A phenylalanine sits at the head of an acidic helix on tRNA-(Ms[2]io[6]A)-hydroxylase, our target. The binder is an antibody Fv. All structures and outcomes here come from computation, with nothing measured at the bench.

Target: MFELKYHTPFEWTEVVLDDFDTFLQDHAAAEKKASGMAMSMLSHYPDKRKLVTAMADLALEEMIHFKEVLKILISRDVNLGDDKKDPYIKQIRALFRHGRDGFLMDRLLVGGVIEARGHERFSLVAQALPEGKEKEFYIAIAESEEKHKNLFVELAYEYFDKEEVDIRLEELLIAEAKICESIPFTAALH

Starting design: VH: EVKLVESGGGLVQPGGSLRLSCATSGFTKSKPRMAWVRQPPGKALEWLAFIYSGGKTPTTDYSASVKGRFTISRDNSQSILYLQMNTLRAEDSATYYCARLVGFINYDDYWGQGTLVTVSA VL: QVLMTQTPLSLPVSLGDQASISCRSSQSLEDINGNNYLEWYLQKPGQSPKLLIYKASNRYSGVPDRFSGSGSGTDFTLKISRVEAEDLGVYYCFQQFLHPRTFGGGTKLEIK

Structure prediction before any mutation:
């Protein structure tokens, strides 16, 4: 278990709810990309059985979430839309170390940190929404993100020294906080 | 210069319906979050509803006293906010204000002058 | 629904007095970053309400510095350091954090 070092202000939810259709499109894109990341990881490390099994389960779960967001978009008569660049993801990925082992550890730990940010931001959206099915959905998604962040850190401990993992996680948390704080508020998860 | 002008108030019998309108103009940013607030004569302010700008089904919320009877809506192309009031009761008699309340990031506070609704047999 | 309780209901003063109005919320209005989403409004006779204070302690544009807001969580206070005739009217607190939004019952500031 770890904690983020930058707390998203509740004010961010005003930007989100002022353009909720765009936020839903971005959320759907994020779930689709998360499923793709899980498939990429299992393809690159086929010899790591625990990782392969966990990523296969995760990819399926992320696609289920994608379909649920897609249902919400369709009910609002909104198209899925084009994928957009995510400057948060771009900057966090720039932190990846080179080399097979450094890269794998960083992919796992960044995965966990991104899920933790998702948990925080989905929780804020749930709080800001009025009572209804959309609020209930975001409560459920926030709980799912909590489980996902723990999965990634546990996988890192499976394959790497615990003290080394903890040191690198701290470095990534400090860097993520600076990155997240630097990005202007938009109707997007990041 | 921002202006909010309510219309559609009047005398109505219990069980009747009215539709209030709020014409908005002068906002520099499009499509702000908007609210309806009422005040019975000599009584406290009561927040009724708000609506976000968002798309085809903007997020809305209602006070318990009007939920299920009143509907807030907007036409962003005409810059008009609406309040559809159904199943009116004597206790709904009030001055009705449309408002742009201060947000978390935007610190604008604008109120109309109000429109009077009287529900009486 | 969040209950907002204002005290006193009526506050008679002499001009030049200090005035203090309390607002208590049944639930916390504070976010994780310490912001408190409580507002104070003044409604003068025959007029629409006007914002005085937002986020518990920030004066709205054009509001004199004799008005100050304080408090956090569930307990909030509006103070007027030297009451003037134009300050007379009904004061409302309003929470804009929880669903649905709710006003307090009002405090009438009036001359003794």
């Amino acid at each position: 278990m770890f904690e983020l070092k930058y707390h998203t202000p509740f004010e961010w939810t005003e930007v989100v709810l002022d353009d909720f259709d765009t936020f839903l499109q971005d959320h759907a894109a994020a779930e689709k990309k998360a499923s793709g990341m899980a498939m990429s990881m299992l393809s690159h490390y086929p010899d790591k059985r625990k990782l392969v099994t966990a990523m296969a389960d995760l990819a399926l779960e992320e696609m289920i979430h994608f379909k649920e967001v897609l249902k919400i978009l369709i009910s609002r008569d909104v198209n899925l839309g084009d994928d957009k660049k995510d400057p948060y993801i771009k900057q966090i990925r720039a932190l990846f170390r080179h080399g097979r082992d450094g890269f794998l550890m960083d992919r796992l730990l960044v995965g966990g940190v991104i899920e933790a940010r998702g948990h925080e931001r989905f929780s804020l959206v749930a709080q800001a929404l009025p009572e209804g099915k959309e609020k209930e959905f975001y409560i459920a998604i926030a709980e799912s993100e909590e489980k996902h962040k723990n999965l990634f850190v546990e996988l890192a401990y499976e394959y790497f020294d615990k003290e080394e993992v903890d040191i690198r996680l701290e470095e990534l948390l400090i860097a993520e906080a600076k990155i997240c704080e630097s990005i202007p508020f938009t109707a997007a998860l990041h | 210069e921002v202006k909010l002008v309510e219309s559609g108030g009047g005398l109505v019998q219990p069980g009747g319906s009215l539709r209030l309108s709020c014409a908005t103009s002068g906002f520099t940013k499009s499509k702000p979050r908007m609210a309806w607030v009422r005040q019975p004569p000599g009584k406290a302010l009561e927040w009724l509803a708000f609506i976000y700008s968002g798309g085809k089904t903007p997020t809305t919320d209602y006070s318990a006293s009007v939920k299920g009877r009143f509907t807030i809506s907007r036409d962003n192309s005409q810059s008009i906010l609406y309040l559809q009031m159904n199943t009116l009761r004597a206790e709904d008699s009030a001055t009705y204000y449309c408002a742009r309340l201060v947000g978390f990031i935007n610190y604008d506070d604008y109120w109309g002058q109000g429109t009077l609704v009287t529900v009486s047999a | 629904q969040v209950l907002m309780t204002q005290t006193p209901l009526s506050l008679p003063v002499s001009l030049g007095d200090q005035a203090s109005i309390s607002c208590r919320s049944s639930q916390s209005l504070e976010d994780i970053n310490g912001n408190n989403y409580l507002e104070w409004y003044l409604q003068k006779p025959g007029q629409s309400p006007k914002l005085l204070i937002y986020k518990a302690s920030n004066r709205y544009s054009g509001v004199p510095d004799r008005f100050s807001g304080s408090g956090s969580g569930t307990d909030f206070t509006l103070k007027i350091s030297r009451v003037e005739a134009e300050d007379l009217g009904v004061y409302y607190c309003f929470q804009q954090f929880l669903h649905p939004r709710t006003f307090g019952g009002g405090t009438k500031l009036e001359i003794k």

Numbering is sequential along each chain. H: and L: mark the antibody's heavy and light chains, and target residues have no prefix. At the outset, CDR-L1 and CDR-H3 meet that phenylalanine, F10, and its neighbor E11. CDR-H3 also reaches E14, while CDR-H2 covers L17 and D18.

Problem: Is H:N106D + L:N35K worth synthesizing if we want tighter binding?

Solution: Likely yes; it is predicted to bind better and becomes the current lead. In CDR-L1, lysine turns a hydrogen bond to E11 into a salt bridge. In CDR-H3, the aspartate puts negative charge near E14, which asparagine only grazed. The salt bridge plausibly outweighs that repulsion, though neither mutation is tested alone.

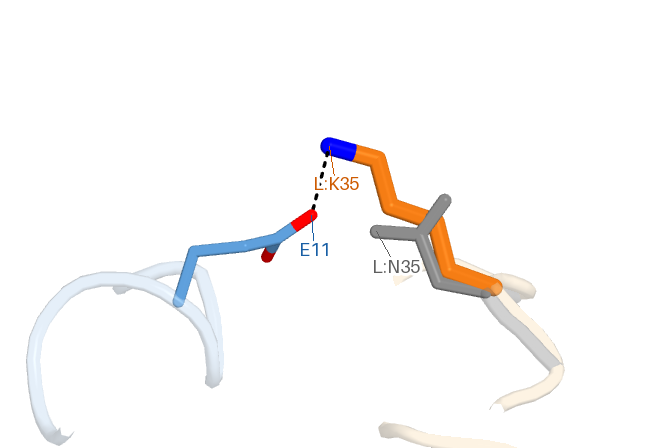
L:N35K beside E11, with the old side chain gray, the new one orange and the target blue. Dashes in these pictures mark polar contacts in a single prediction; the description keeps to bonds found in a majority of the models.

Problem: Where does H:F104L belong: stronger binder, weaker binder, or no change?

Solution: No predicted change, so the current lead stays. Like phenylalanine, leucine in CDR-H3 rests against F10, E11 and E14 and bonds to E14 through its backbone. The aromatic ring appears dispensable.

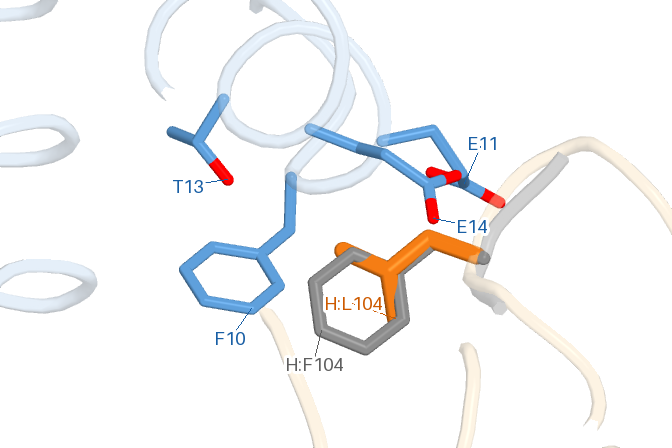
H:F104L with F10, E11, T13 and E14.

Problem: Does H:R33S + H:Y52Q + H:G55R enhance affinity over the current lead?

Solution: No, predicted affinity is greatly diminished. In the current lead, H:R33 of CDR-H1 forms salt bridges with E14 and D18, while in CDR-H2, H:Y52 lies against L17 and D18 and H:G55 skims D21. The variant cannot be placed reliably, so its contacts are unknown. Losing both charge pairing and ring packing is a plausible cause.

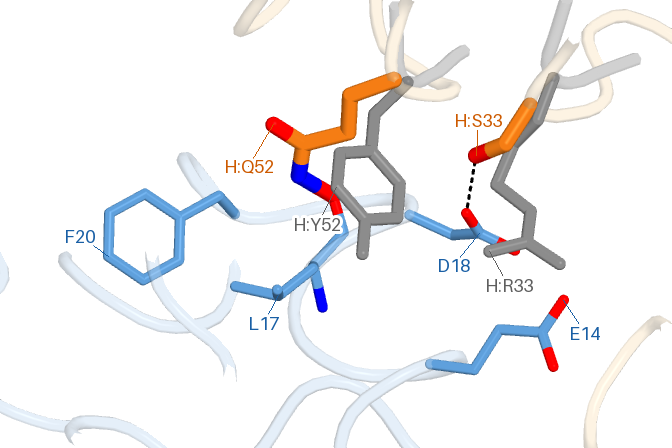
H:Y52Q and H:R33S with E14, L17, D18 and F20.

Problem: Would H:S53K be worth making for a tighter grip?

Solution: Probably not; modelled binding looks unchanged. This CDR-H2 serine hydrogen-bonds to the D18 backbone, whereas lysine leans against D18. H:K29 also loses its salt bridge to D18, so the added charge brings no evident gain.

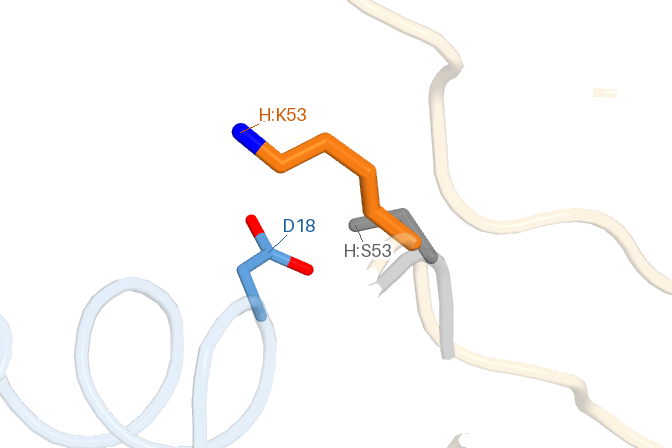
H:S53K beside D18.

Problem: Sort H:G54S into a bin: stronger, weaker, or unchanged?

Solution: Unchanged, by prediction. Glycine in CDR-H2 makes a backbone-to-backbone hydrogen bond with D18, and serine also bonds to that backbone, apparently an even exchange.

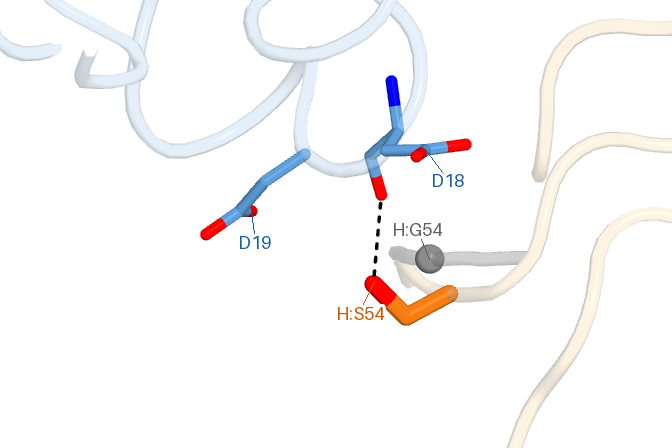
H:G54S with D18 and D19.

Problem: Is affinity enhanced by H:T57S + L:F97I?

Solution: No, computed affinity is comparable. Serine keeps threonine's backbone bond from CDR-H2 to R76, and isoleucine keeps phenylalanine's contact from CDR-L3 to F10. Elsewhere, hydrogen bonds to T8 and Q127 appear while others to D18 and E14 vanish, perhaps cancelling out.

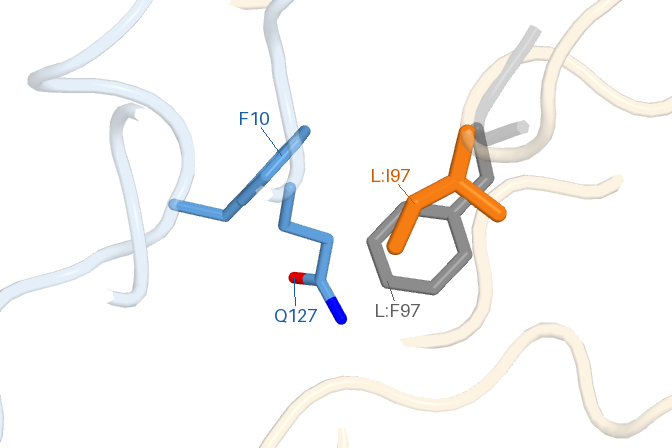
L:F97I with F10 and Q127.

Problem: Should we synthesize H:Y52F + H:S53V + H:F104L for tighter binding?

Solution: Probably not; predicted binding is about the same. H:F52 keeps the L17 contact but leaves D18, H:V53 touches D18 without serine's hydrogen bond, and H:L104 again preserves the old contacts. The H:K29 salt bridge to D18 goes. In this combination, the tyrosine hydroxyl seems expendable.

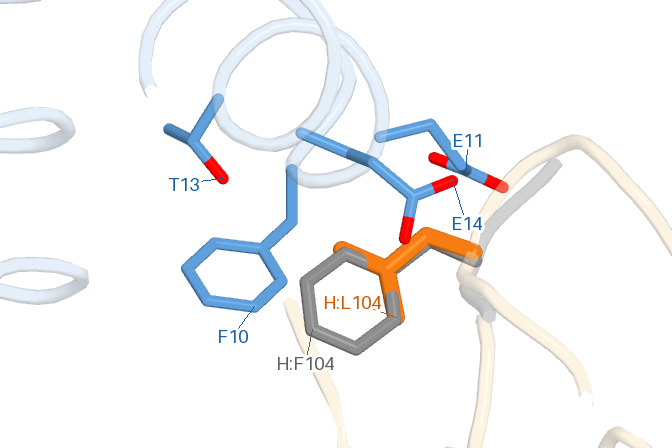
H:F104L against F10, E11, T13 and E14.

Problem: Stronger, weaker, or no change: which describes H:I105N + L:H99Y?

Solution: No change is predicted. In CDR-H3, isoleucine's packing against E11, E14 and F185 gives way to added hydrogen bonds with E14 and the E11 backbone, which may compensate. In CDR-L3, tyrosine reproduces histidine's contacts along A128, L129 and P130.

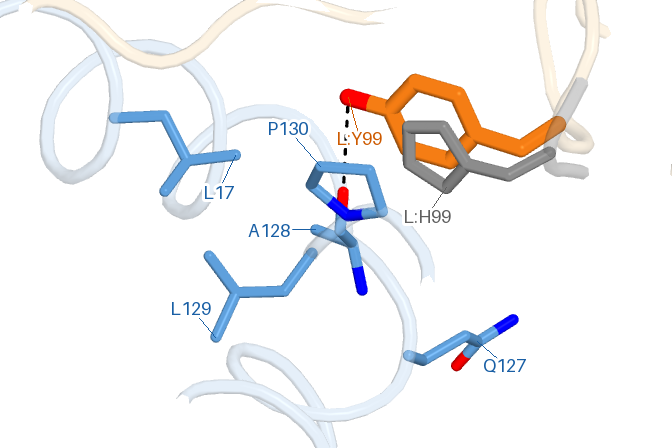
L:H99Y with L17, Q127, A128, L129 and P130.

Problem: Does L:I32N show higher affinity than the current lead?

Solution: Yes, predicted affinity is enhanced, and the mutation is carried forward. Isoleucine in CDR-L1 rests on the target's H7, while asparagine only brushes T8, F10 and L124. H:D106 gains a backbone bond to E14, and L:Y37 loses its packing against E11. These contacts do not clearly explain the gain.

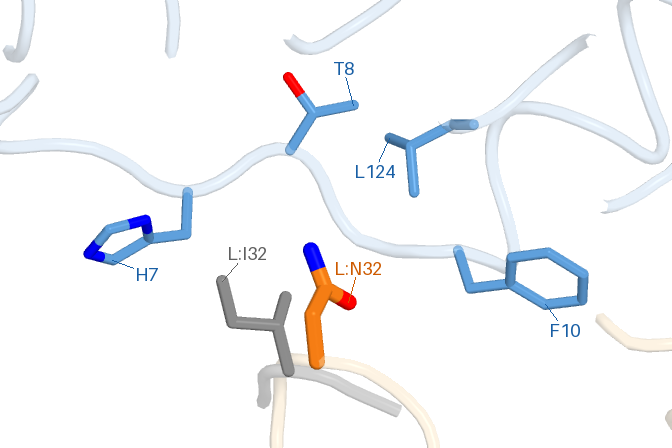
L:I32N with target residues H7, T8, F10 and L124.

Problem: If tighter binding is the goal, does H:T57D + L:D31W merit synthesis?

Solution: No, it is expected to bind worse. H:D57 retains the backbone bond to R76. In CDR-L1, tryptophan removes a negative charge near E11, keeps touching F10, and reaches L124 and the T8 backbone. That looks attractive, but heavy-chain contacts with D21, F185 and E14 are lost, which may cost more.

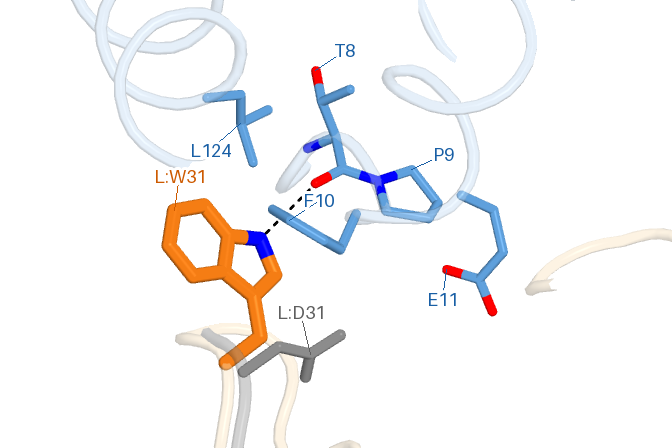
L:D31W with T8, P9, F10, E11 and L124.

Problem: Which bin takes H:S53G + H:F104G + L:N33G: stronger, weaker, or no change?

Solution: Stronger, by prediction, and it becomes the current lead. H:G53 bonds to D18 through its own backbone. H:G104 gives up the ring's packing but keeps the backbone bond to E14, and L:G33, like the asparagine before it, hardly meets the target. The pose shifts: H:Y107 now bonds to E11 and L:D31 to the F10 backbone, while H:I105 loses contacts with E11 and E14. Smaller residues may let the loops settle differently, but no single glycine can claim the credit.

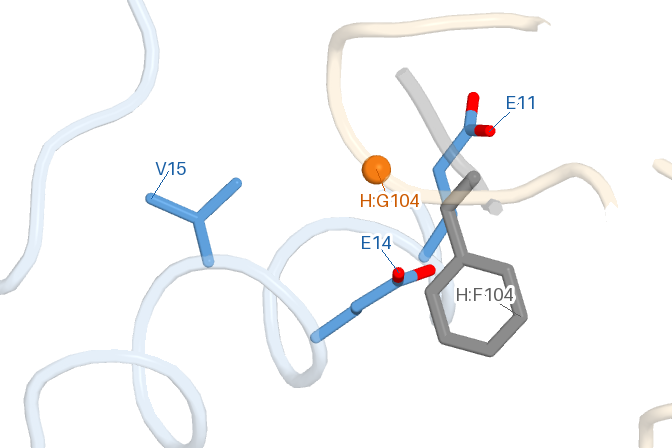
H:F104G with E11, E14 and V15, the old binder overlaid on the new pose.

Problem: Does H:Y52R + H:G55N + L:K55Y raise affinity?

Solution: No, modelled affinity falls sharply. H:R52 replaces tyrosine's packing against E14 and D18 with salt bridges, and H:N55 remains peripheral. In CDR-L2, L:Y55 offers E11 a hydrogen bond in place of a salt bridge. The bonds from H:G53, H:G104 and H:Y107 to the helix disappear, suggesting that the new charge pairs cannot repay a disturbed fit.

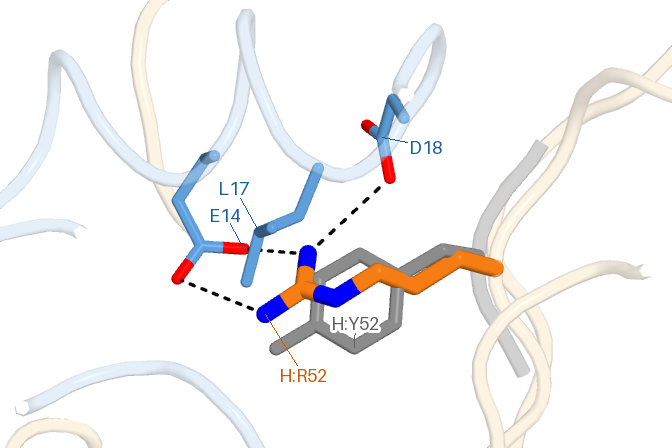
H:Y52R with E14, L17 and D18.

Problem: Is H:P32M + L:Y37H worth making to tighten binding?

Solution: No, it is predicted to bind worse. Proline in CDR-H1 grazes D18, and methionine finds no lasting contact. In CDR-L1, histidine still touches F10 but loses tyrosine's packing against E11 and its bonds to the F10 and E11 backbone. The pose moves, breaking the H:Y107 and L:D31 hydrogen bonds. Either the shorter ring or the loss of proline's rigidity could be responsible.

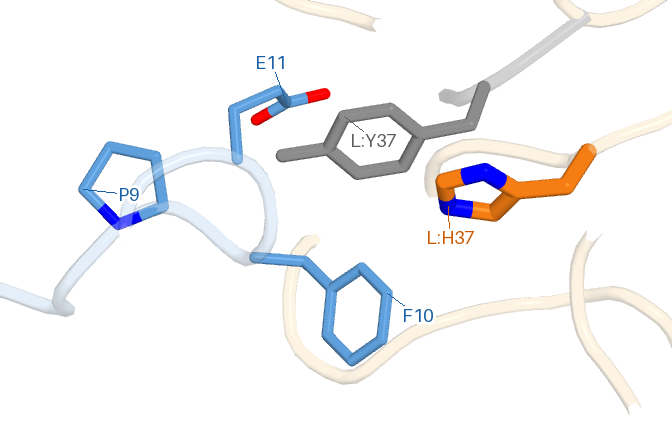
L:Y37H with P9, F10 and E11.

Problem: How would you classify H:R33Y: stronger, weaker, or unchanged?

Solution: Weaker, as computed. Arginine forms a salt bridge with E14, whereas tyrosine makes only glancing contact with E14 and D18. H:I105 picks up V15, apparently too little to replace the charge pair.

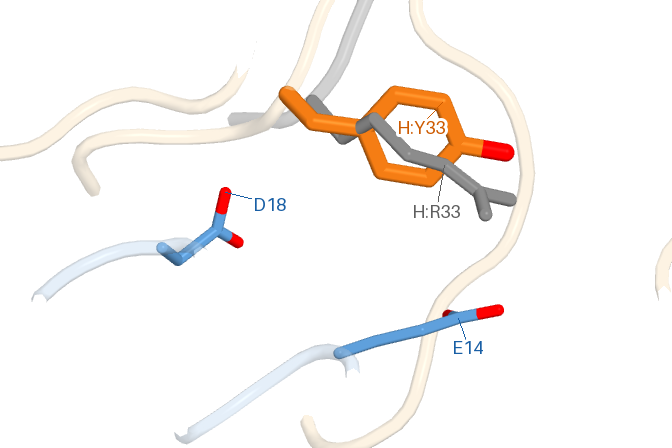
H:R33Y with E14 and D18.

Problem: Does L:D31N improve on the current lead's affinity?

Solution: No, predicted affinity is much diminished. Aspartate hydrogen-bonds to the F10 backbone, while the similarly sized asparagine merely rests against F10. The pose shifts, recovering some earlier contacts but losing those from H:G53 to D18, H:I105 to F185 and H:Y107 to E11. The carboxylate, a strong hydrogen-bond acceptor, may hold this arrangement in place.

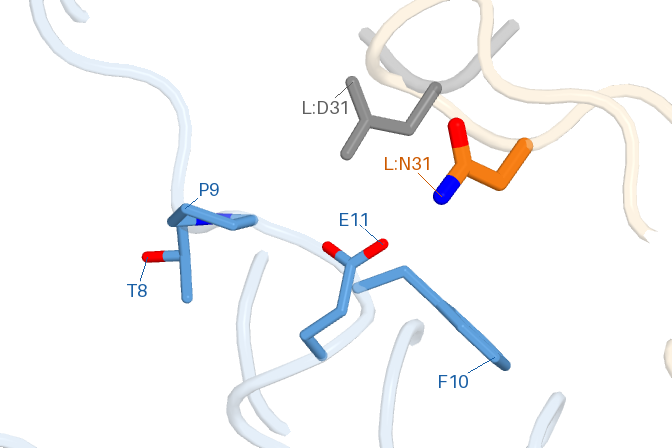
L:D31N with T8, P9, F10 and E11.

The best design overall carries H:S53G + H:F104G + H:N106D + L:I32N + L:N33G + L:N35K. It is predicted to bind far better than the start, with a confidently modelled interface.

Final design: VH: EVKLVESGGGLVQPGGSLRLSCATSGFTKSKPRMAWVRQPPGKALEWLAFIYGGGKTPTTDYSASVKGRFTISRDNSQSILYLQMNTLRAEDSATYYCARLVGGIDYDDYWGQGTLVTVSA VL: QVLMTQTPLSLPVSLGDQASISCRSSQSLEDNGGKNYLEWYLQKPGQSPKLLIYKASNRYSGVPDRFSGSGSGTDFTLKISRVEAEDLGVYYCFQQFLHPRTFGGGTKLEIK

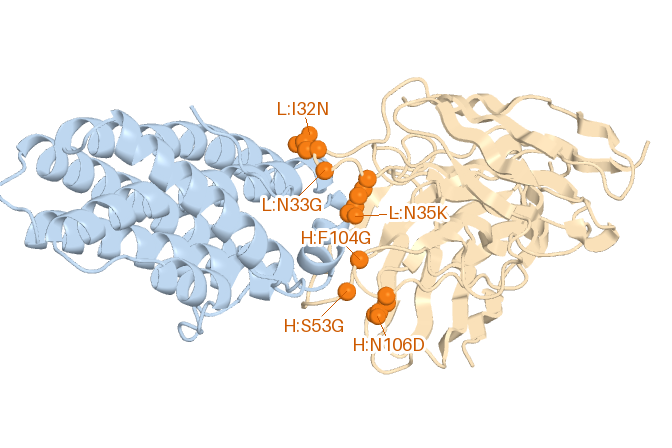
The whole final complex, with the target pale blue, the binder pale orange and side chains that differ from the start as orange spheres.

What, then, does this target want? The predictions favor positive side chains along its acidic helix: L:K55 at E11, H:R33 and H:R100 at E14, and H:K29 at D18. L:K35, initially paired with E11, ends up against P9. They favor hydrogen bonds from L:D31 and L:Y37 to the backbone at the helix's start, and from H:Y107 to E11. Packing comes from an aromatic ring at H:52 against L17 and a hydrophobic residue at L:97 against F10. Asparagine is preferred to isoleucine at L:32, and glycines at H:53, H:104 and L:33 are favored as a set.

The predictions argue most directly against replacing H:R33 or L:D31. Combinations that remove the H:52 ring, L:K55 or L:Y37 also fare poorly, and extra positive charge in CDR-H2 brings no predicted gain, however acidic the surface it faces.